Designing an antibody Fv against mannose-6-phosphate isomerase

The target is a bacterial mannose-6-phosphate isomerase: MKEHRPWGHYEILNNSHNYQLKLLTINPSESTSLQRHYKRAEHWIVLSGTATVTVGNKVVSVNKDDQLFIDKEMIHRISNMTDQPVEIIEVQTGDYFGEDDIERLCDKYGRP

The starting Fv, numbered sequentially along each chain: VH: EVQLQQSGPELVKPGASVKISCKASGYTFTYSEMNWMKQSPEKSLEWIGEIEPKDGKTTDNQKFKAKATLTVDKSSSTAYMQLKSLTSEDSAVYYCARSDMEYWGQGTSVTVSS VL: DIVLTQSPASLAVSLGQRATISCRASESVKKGDIELLQWYQQKPGQPPKVLIYAASALLSGVPARFSGSGSGTDFSLNIHPVEEDDIAMYFCQQSKQDPYTFGGGTKLEIK

Predicted starting complex, target first:
Amino acid sequence: MKEHRPWGHYEILNNSHNYQLKLLTINPSESTSLQRHYKRAEHWIVLSGTATVTVGNKVVSVNKDDQLFIDKEMIHRISNMTDQPVEIIEVQTGDYFGEDDIERLCDKYGRP
Amino acid sequence: EVQLQQSGPELVKPGASVKISCKASGYTFTYSEMNWMKQSPEKSLEWIGEIEPKDGKTTDNQKFKAKATLTVDKSSSTAYMQLKSLTSEDSAVYYCARSDMEYWGQGTSVTVSS
Amino acid sequence: DIVLTQSPASLAVSLGQRATISCRASESVKKGDIELLQWYQQKPGQPPKVLIYAASALLSGVPARFSGSGSGTDFSLNIHPVEEDDIAMYFCQQSKQDPYTFGGGTKLEIK
Repeated sequence: MKEHRPWGHYEILNNSHNYQLKLLTINPSESTSLQRHYKRAEHWIVLSGTATVTVGNKVVSVNKDDQLFIDKEMIHRISNMTDQPVEIIEVQTGDYFGEDDIERLCDKYGRP
Repeated sequence: EVQLQQSGPELVKPGASVKISCKASGYTFTYSEMNWMKQSPEKSLEWIGEIEPKDGKTTDNQKFKAKATLTVDKSSSTAYMQLKSLTSEDSAVYYCARSDMEYWGQGTSVTVSS
Repeated sequence: DIVLTQSPASLAVSLGQRATISCRASESVKKGDIELLQWYQQKPGQPPKVLIYAASALLSGVPARFSGSGSGTDFSLNIHPVEEDDIAMYFCQQSKQDPYTFGGGTKLEIK
């Protein structure tokens, strides 16, 4: 079941008490919120496209097969500044994956 | 809880070396770079460099390349900065900070007196 | 190196009034779609504390009377209304490129 968001969509592919696996699709010219979360870490593998990613004080460009790790409390954002979709496999690890653990610092769509 | 605990104050003579420690807890030490900053007595802040704990790779501010050596000990989750050939201009408070710079150590005062 | 020039170096403001601190960069601090400029507060004997990330993003637990604005090379920190707890040094910092650099700081006092 795809979950639609203003920037694209994601699908939860599997989960358990200690992980959650998602497939993210970020539409051209869209971005996730600038955010952090306190109870989980995230491992990203880029499946297609090129993303511009903010992690802490750094901004990097990532392409197919590149990997990133987002530790607990690290500020991050995925931006698609291209005209093609970006697909990312995300493995969340930790003890809690609820949406109420997300702190959005800046969201171009005005979400809390 | 993310914490960075630095070693205590140092009072040293010119020409000596000091090694400041920064022990990390509350996160996976090998996944985040450690940054070091100098704050001189006139309150200016300077970035010294960063170290990747996974492989020990550093990115250094050229200004400090001859002065400071950054290292890590992964088994103790501790980052180190060695300052060598100390002069009075090295008297400052030195901070470690995680790559996002939201979590800072408490600071280590180094005083170089003749 | 990107030079950050803060002004004023010292600022005395009456309680309840507005304090405005300027940070001017020698070149753009924008990378991708984000301004890599932060604002820090530092009280005596304490490490700096991040107030604002990416020019305008207020961190959790920071009072709403703090705000940041600007883009490219010109940035401002605003404090309104100024309270006693706001007596501190304030720094801007860029993380767009190595070496990361800080502004010279602005001392805020209550007059």

All structures and binding outcomes here are computer predictions, and none has been measured.

Trial 1. Light-chain Ser95→Tyr, in CDR-L3, gives a poorer predicted binder than the starting design. A small hydroxyl side chain becomes a bulky aromatic one, but neither version can be placed reliably on the target, so contacts cannot explain the difference. The starting sequence remains the working design.

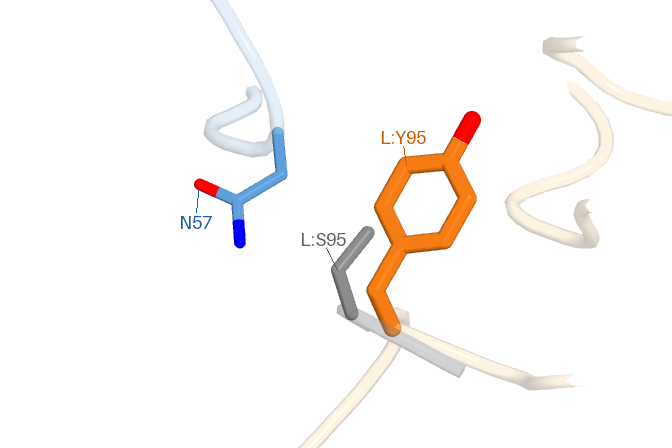
Light-chain Ser95→Tyr with target Asn57, showing the old side chain in gray, the new one in orange and the target in blue. Dashes in these pictures mark polar contacts in a single prediction; the text follows the consensus of the predictions, so the two can differ.

Trial 2. Heavy-chain Ser32→His, in CDR-H1, makes a far better predicted binder. The Fv now takes up a well-defined position, with the histidine hydrogen-bonding to target Asp71 and lying against both Asp71 and Met74. An imidazole ring reaches farther than serine and combines polar nitrogens with a flat face, which probably suits this loop's pairing of an acid and a nonpolar side chain. The mutation enters the working design.

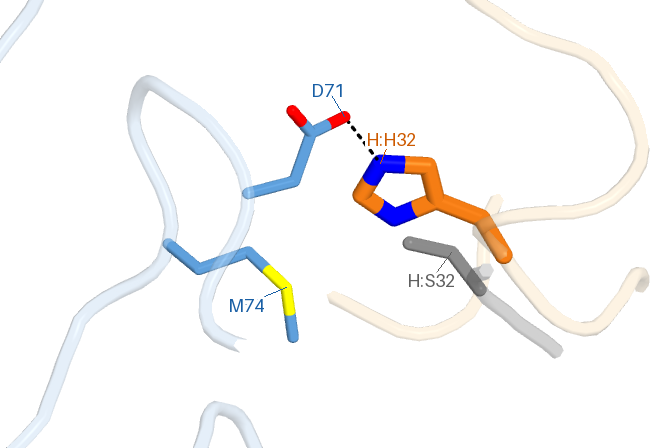
Heavy-chain Ser32→His with target Asp71 and Met74.

Trial 3. With light-chain Ala57→Asn, in CDR-L2, the Fv is a far poorer predicted binder. The alanine methyl rests against Leu105 on a target strand, whereas the asparagine variant has no dependable placement. A larger, polar amide is plausibly a bad match for this small hydrophobic contact. Alanine stays.

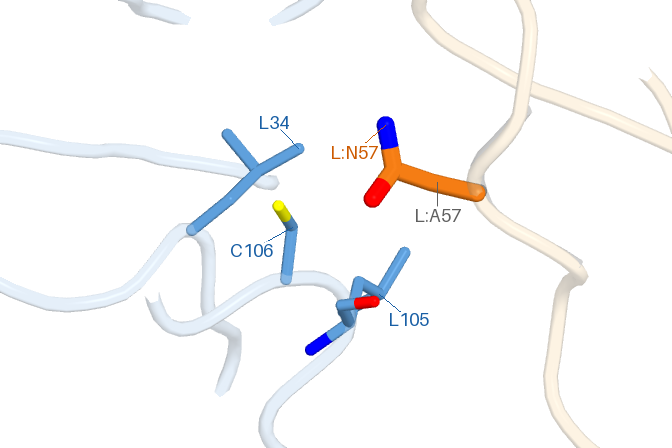
Light-chain Ala57→Asn with target Leu34, Leu105 and Cys106.

Trial 4. Light-chain Gly32→Ala, in CDR-L1, leaves predicted binding about the same. Glycine only grazes target Thr52, Val59 and Met81, and the added methyl makes fuller contact with Met81. Elsewhere, light-chain Ser95 gains a hydrogen bond to the target Asn57 backbone, but light-chain Asp33 loses its salt bridge to target Arg77, and heavy-chain Tyr103 its hydrogen bond to target Glu73. The gains and losses may cancel, and the working design keeps glycine.

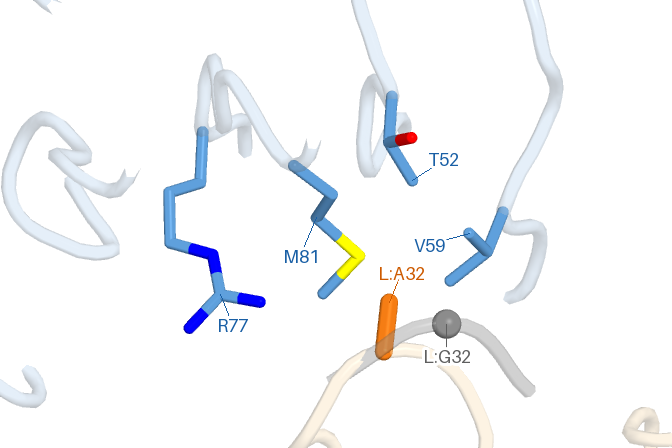
Light-chain Gly32→Ala with target Thr52, Val59, Arg77 and Met81.

Trial 5. Light-chain Ile34→Asp, also in CDR-L1, yields a better predicted binder. Isoleucine lies against target Leu34 and Thr54. Aspartate gives up the leucine contact, but hydrogen-bonds to Thr54 and forms a salt bridge with target Arg77, taking over that pairing from light-chain Asp33. Heavy-chain Asp100 also settles against target Gly56 and Met74. Light-chain position 34 seems a good home for a carboxylate because it can serve a hydroxyl and a positive charge at once. The mutation is carried forward.

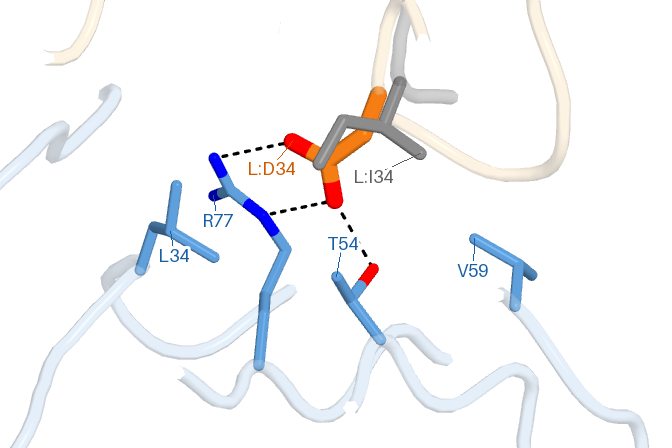
Light-chain Ile34→Asp with target Leu34, Thr54, Val59 and Arg77.

Trial 6. Light-chain Asp33→Val, next door in the same loop, produces a better predicted binder. In the working design this aspartate offers only a hydrogen bond to target Ser79. Valine trades that bond for packing against target Arg77, Ser79 and Met81, while light-chain Tyr53 gains contact with target Asn57. With the arginine already paired, a nonpolar side chain probably fits here better than a second acid, which is costly to strip of water. Valine joins the working design.

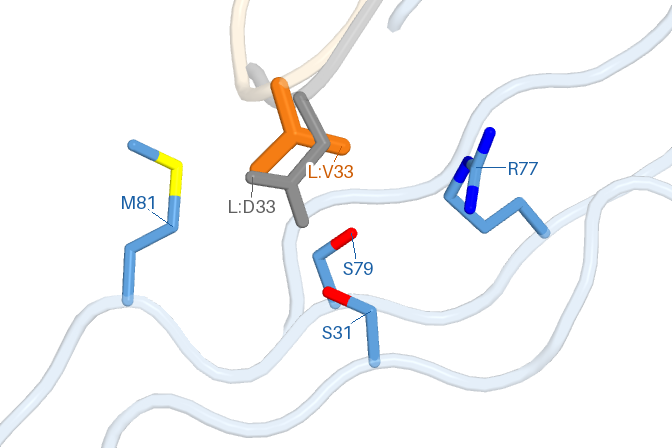
Light-chain Asp33→Val with target Ser31, Arg77, Ser79 and Met81.

Trial 7. After light-chain Tyr100→Ile, in CDR-L3, predicted binding is essentially unchanged. The tyrosine lies against target Lys58, which isoleucine scarcely reaches, and the salt bridge from heavy-chain Glu33 to that lysine also disappears. The contacts do not explain why these losses are tolerated, though the result suggests that neither is decisive. Tyrosine is retained.

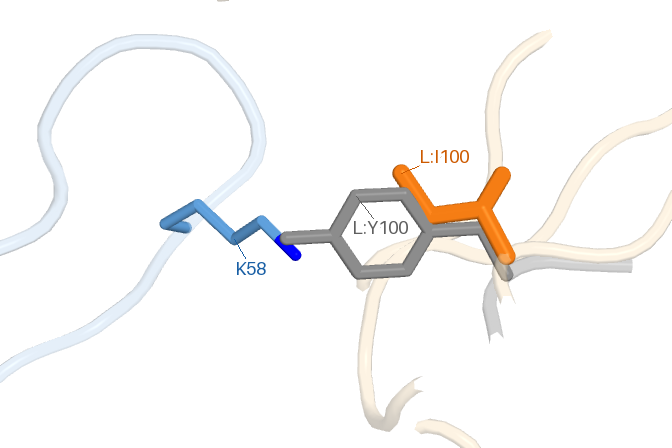
Light-chain Tyr100→Ile with target Lys58.

Trial 8. Light-chain Ala57→Ile gives a poorer predicted binder. Isoleucine preserves the contact with target Leu105 and extends to Cys106. However, heavy-chain Asp100 comes away from target Gly56 and Met74, and light-chain Val33 from target Ser79. The extra bulk may shift the Fv on the target. Since both a polar and a nonpolar enlargement do worse, small size appears to matter here, and alanine remains.

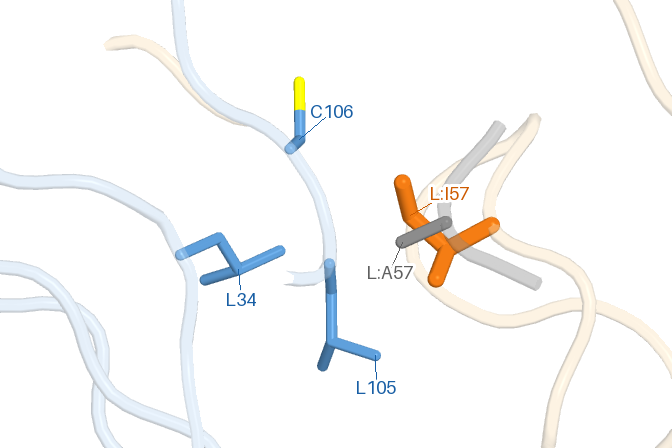
Light-chain Ala57→Ile with target Leu34, Leu105 and Cys106.

Trial 9. Light-chain Asp34→Ile restores the starting residue and makes a far poorer predicted binder. Isoleucine still touches target Thr54, but can neither hydrogen-bond to it nor form a salt bridge with target Arg77. Light-chain Val33 also loses its hold on Arg77 and Ser79 of the target. The loss exceeds the gain in trial 5, probably because light-chain position 33 no longer supplies a backup acid: the effect of a mutation depends on its neighbours. Aspartate stays.

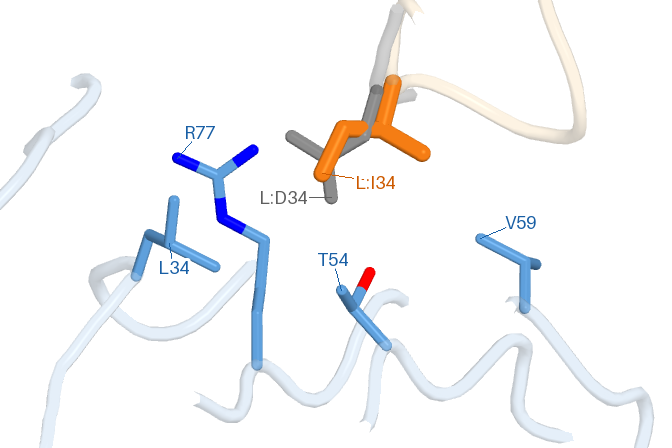
Light-chain Asp34→Ile with target Leu34, Thr54, Val59 and Arg77.

Trial 10. The light-chain Asp34→Arg variant is a much poorer predicted binder. Aspartate bonds to target Thr54 and Arg77, while with arginine no reliable complex emerges. The likely cause is that a long, positive side chain now faces the positive Arg77, replacing attraction with repulsion. The working design is unchanged.

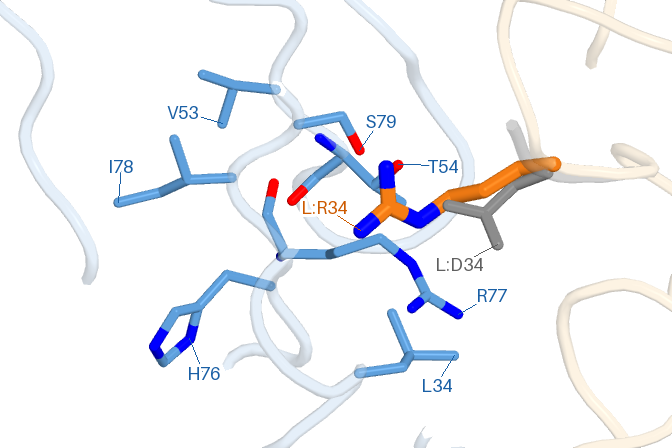
Light-chain Asp34→Arg, overlaid on the earlier design's pose, with target residues including Leu34, Thr54, Arg77 and Ser79.

Trial 11. Heavy-chain Asp100→Asn, in CDR-H3, results in a poorer predicted binder. Asparagine stays against target Gly56 and adds a hydrogen bond to the target Asn57 backbone, but loses aspartate's contact with target Met74. Light-chain Ser60 also loses hydrogen bonds to target Tyr38 and Glu103. The aspartate has no salt bridge to the target, so the cost may lie in these rearrangements more than in the missing charge itself. The mutation is dropped.

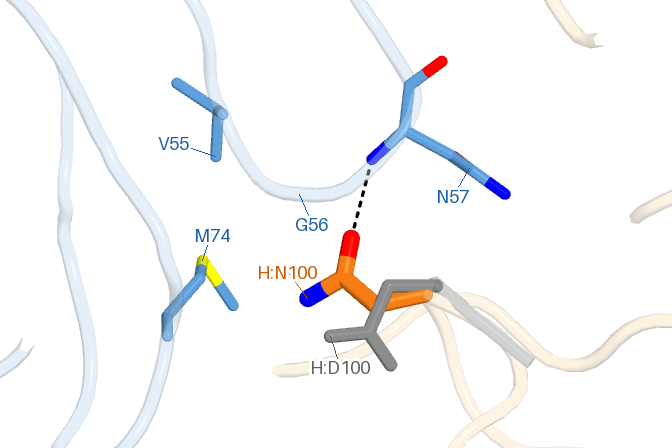
Heavy-chain Asp100→Asn with target Val55, Gly56, Asn57 and Met74.

Trial 12. Light-chain Leu36→Trp, in CDR-L1, leaves the Fv a far poorer predicted binder. Leucine fits against target Lys58 and Val59. The indole keeps Val59 but exchanges Lys58 for target Thr54 and Asn57. Meanwhile heavy-chain Asp100 loses target Gly56 and Met74, and light-chain Val33 loses target Ser79. The ring seems too large to fit without disturbing the rest of the interface, and leucine is kept.

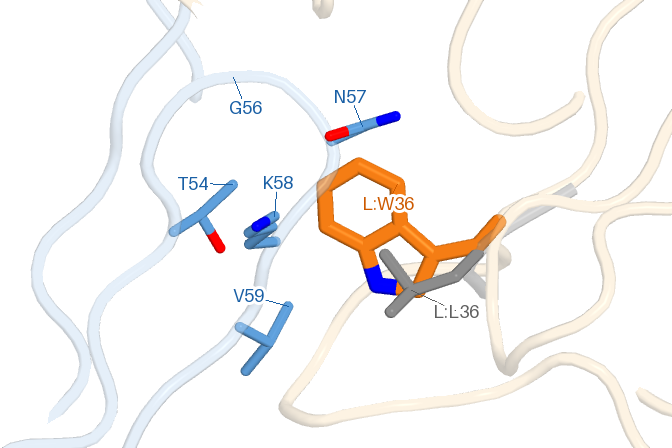
Light-chain Leu36→Trp with target Thr54, Gly56, Asn57, Lys58 and Val59.

Trial 13. Light-chain Asp34→Trp gives a far poorer predicted binder. The variant cannot be positioned with confidence, and a large neutral ring has no way to reproduce aspartate's salt bridge with target Arg77. Aliphatic, basic and aromatic replacements all fall well short, which points to a need for a compact acid. Aspartate is retained.

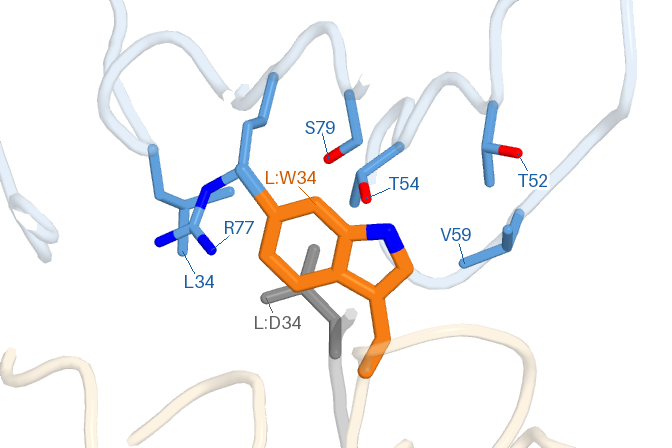
Light-chain Asp34→Trp with target Leu34, Thr52, Thr54, Val59, Arg77 and Ser79.

Trial 14. With light-chain Ser95→Asn, the design is a poorer predicted binder. Both side chains touch target Asn57 and hydrogen-bond to its backbone, so the local contacts do not account for the result. Farther off, heavy-chain Asp100 loses its packing with target Gly56 and Met74, as does light-chain Asp34 with target Thr54. A larger residue may nudge the Fv out of place, a reading that also fits the tyrosine of trial 1. Serine stays.

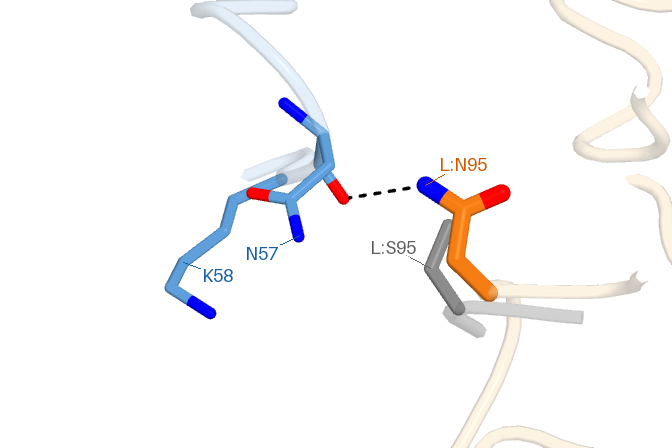
Light-chain Ser95→Asn with target Asn57 and Lys58.

Trial 15. Light-chain Gly32→Arg makes a much poorer predicted binder. Arginine presses against target Thr52, Val59 and Met81, which glycine only brushes. Yet light-chain Asp34 loses its close packing with target Arg77, and heavy-chain Asp100 parts from target Gly56 and Met74. Given that alanine is tolerated in trial 4, this spot seems to accept a methyl but not a long, charged side chain. Glycine remains in the working design.

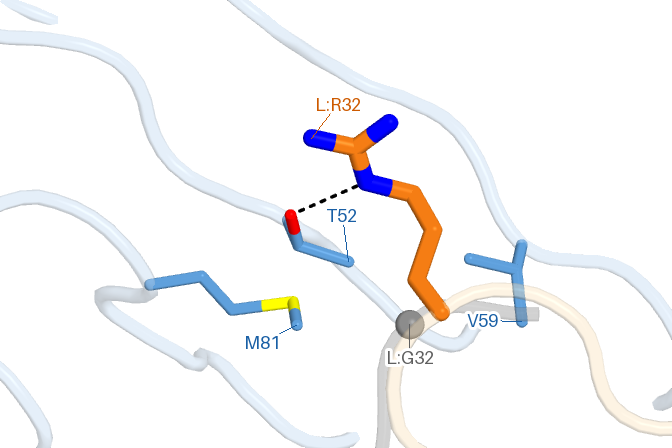
Light-chain Gly32→Arg with target Thr52, Val59 and Met81.

Trial 16. Heavy-chain His32→Tyr yields a poorer predicted binder. Tyrosine keeps the hydrogen bond to target Asp71 and the contact with Met74, but no longer packs against Asp71. Although new hydrogen bonds form elsewhere, heavy-chain Glu102 loses its salt bridge to target Arg36, and heavy-chain Tyr103 its hydrogen bond to target Glu73. The longer side chain may reach Asp71 only at the expense of these CDR-H3 contacts. Histidine is kept.

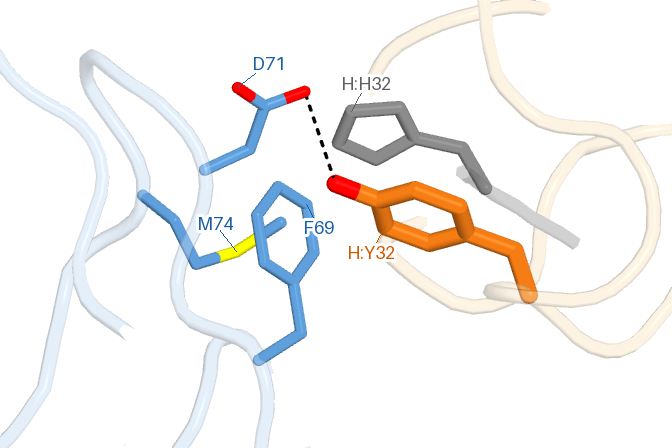
Heavy-chain His32→Tyr with target Phe69, Asp71 and Met74.

The best design overall is that of trial 6, a far better predicted binder than the start, with a confidently modelled interface. It carries heavy-chain Ser32→His and light-chain Asp33→Val/Ile34→Asp.

Its sequence is: VH: EVQLQQSGPELVKPGASVKISCKASGYTFTYHEMNWMKQSPEKSLEWIGEIEPKDGKTTDNQKFKAKATLTVDKSSSTAYMQLKSLTSEDSAVYYCARSDMEYWGQGTSVTVSS VL: DIVLTQSPASLAVSLGQRATISCRASESVKKGVDELLQWYQQKPGQPPKVLIYAASALLSGVPARFSGSGSGTDFSLNIHPVEEDDIAMYFCQQSKQDPYTFGGGTKLEIK

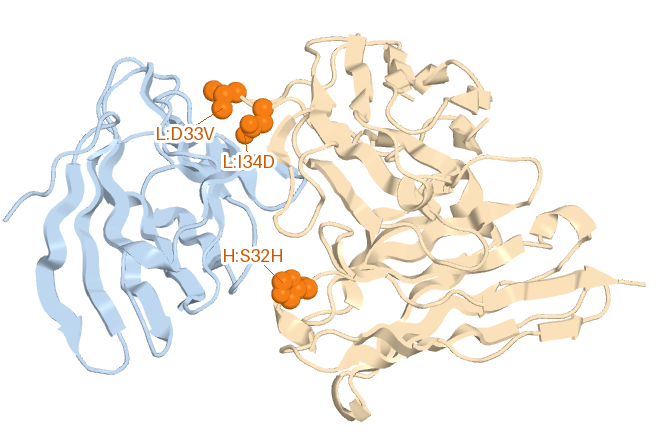
The whole final complex, with the target in pale blue, the binder in pale orange and the side chains that differ from the start as orange spheres.

Against this target, the predictions favor two main anchors. One is histidine at heavy-chain 32, which both hydrogen-bonds and packs at the target loop bearing Asp71 and Met74. The other is aspartate at light-chain 34, paired with target Thr54 and Arg77. Once that acid is in place, a small hydrophobic residue such as valine is preferred at light-chain 33, against target Arg77, Ser79 and Met81.

Around the anchors, the predictions favor modest side chains on the light chain: glycine or alanine at 32, leucine at 36 against target Lys58 and Val59, alanine at 57 against target Leu105, and serine at 95 against target Asn57. Heavy-chain 100 does better as aspartate than as asparagine, and its packing with target Gly56 and Met74 is disrupted in many of the poorer variants. The modelled interface also includes salt bridges from heavy-chain Glu33 and Glu50 to target Lys58 and from heavy-chain Glu102 to target Arg36, though no trial mutates these acids.

The changes to avoid, on these predictions, are removing or reversing the charge at light-chain 34 and adding bulk at light-chain 36, 57 or 95, or a long charged side chain at light-chain 32. A larger residue can touch more of the target and still lower predicted binding, apparently by loosening contacts elsewhere.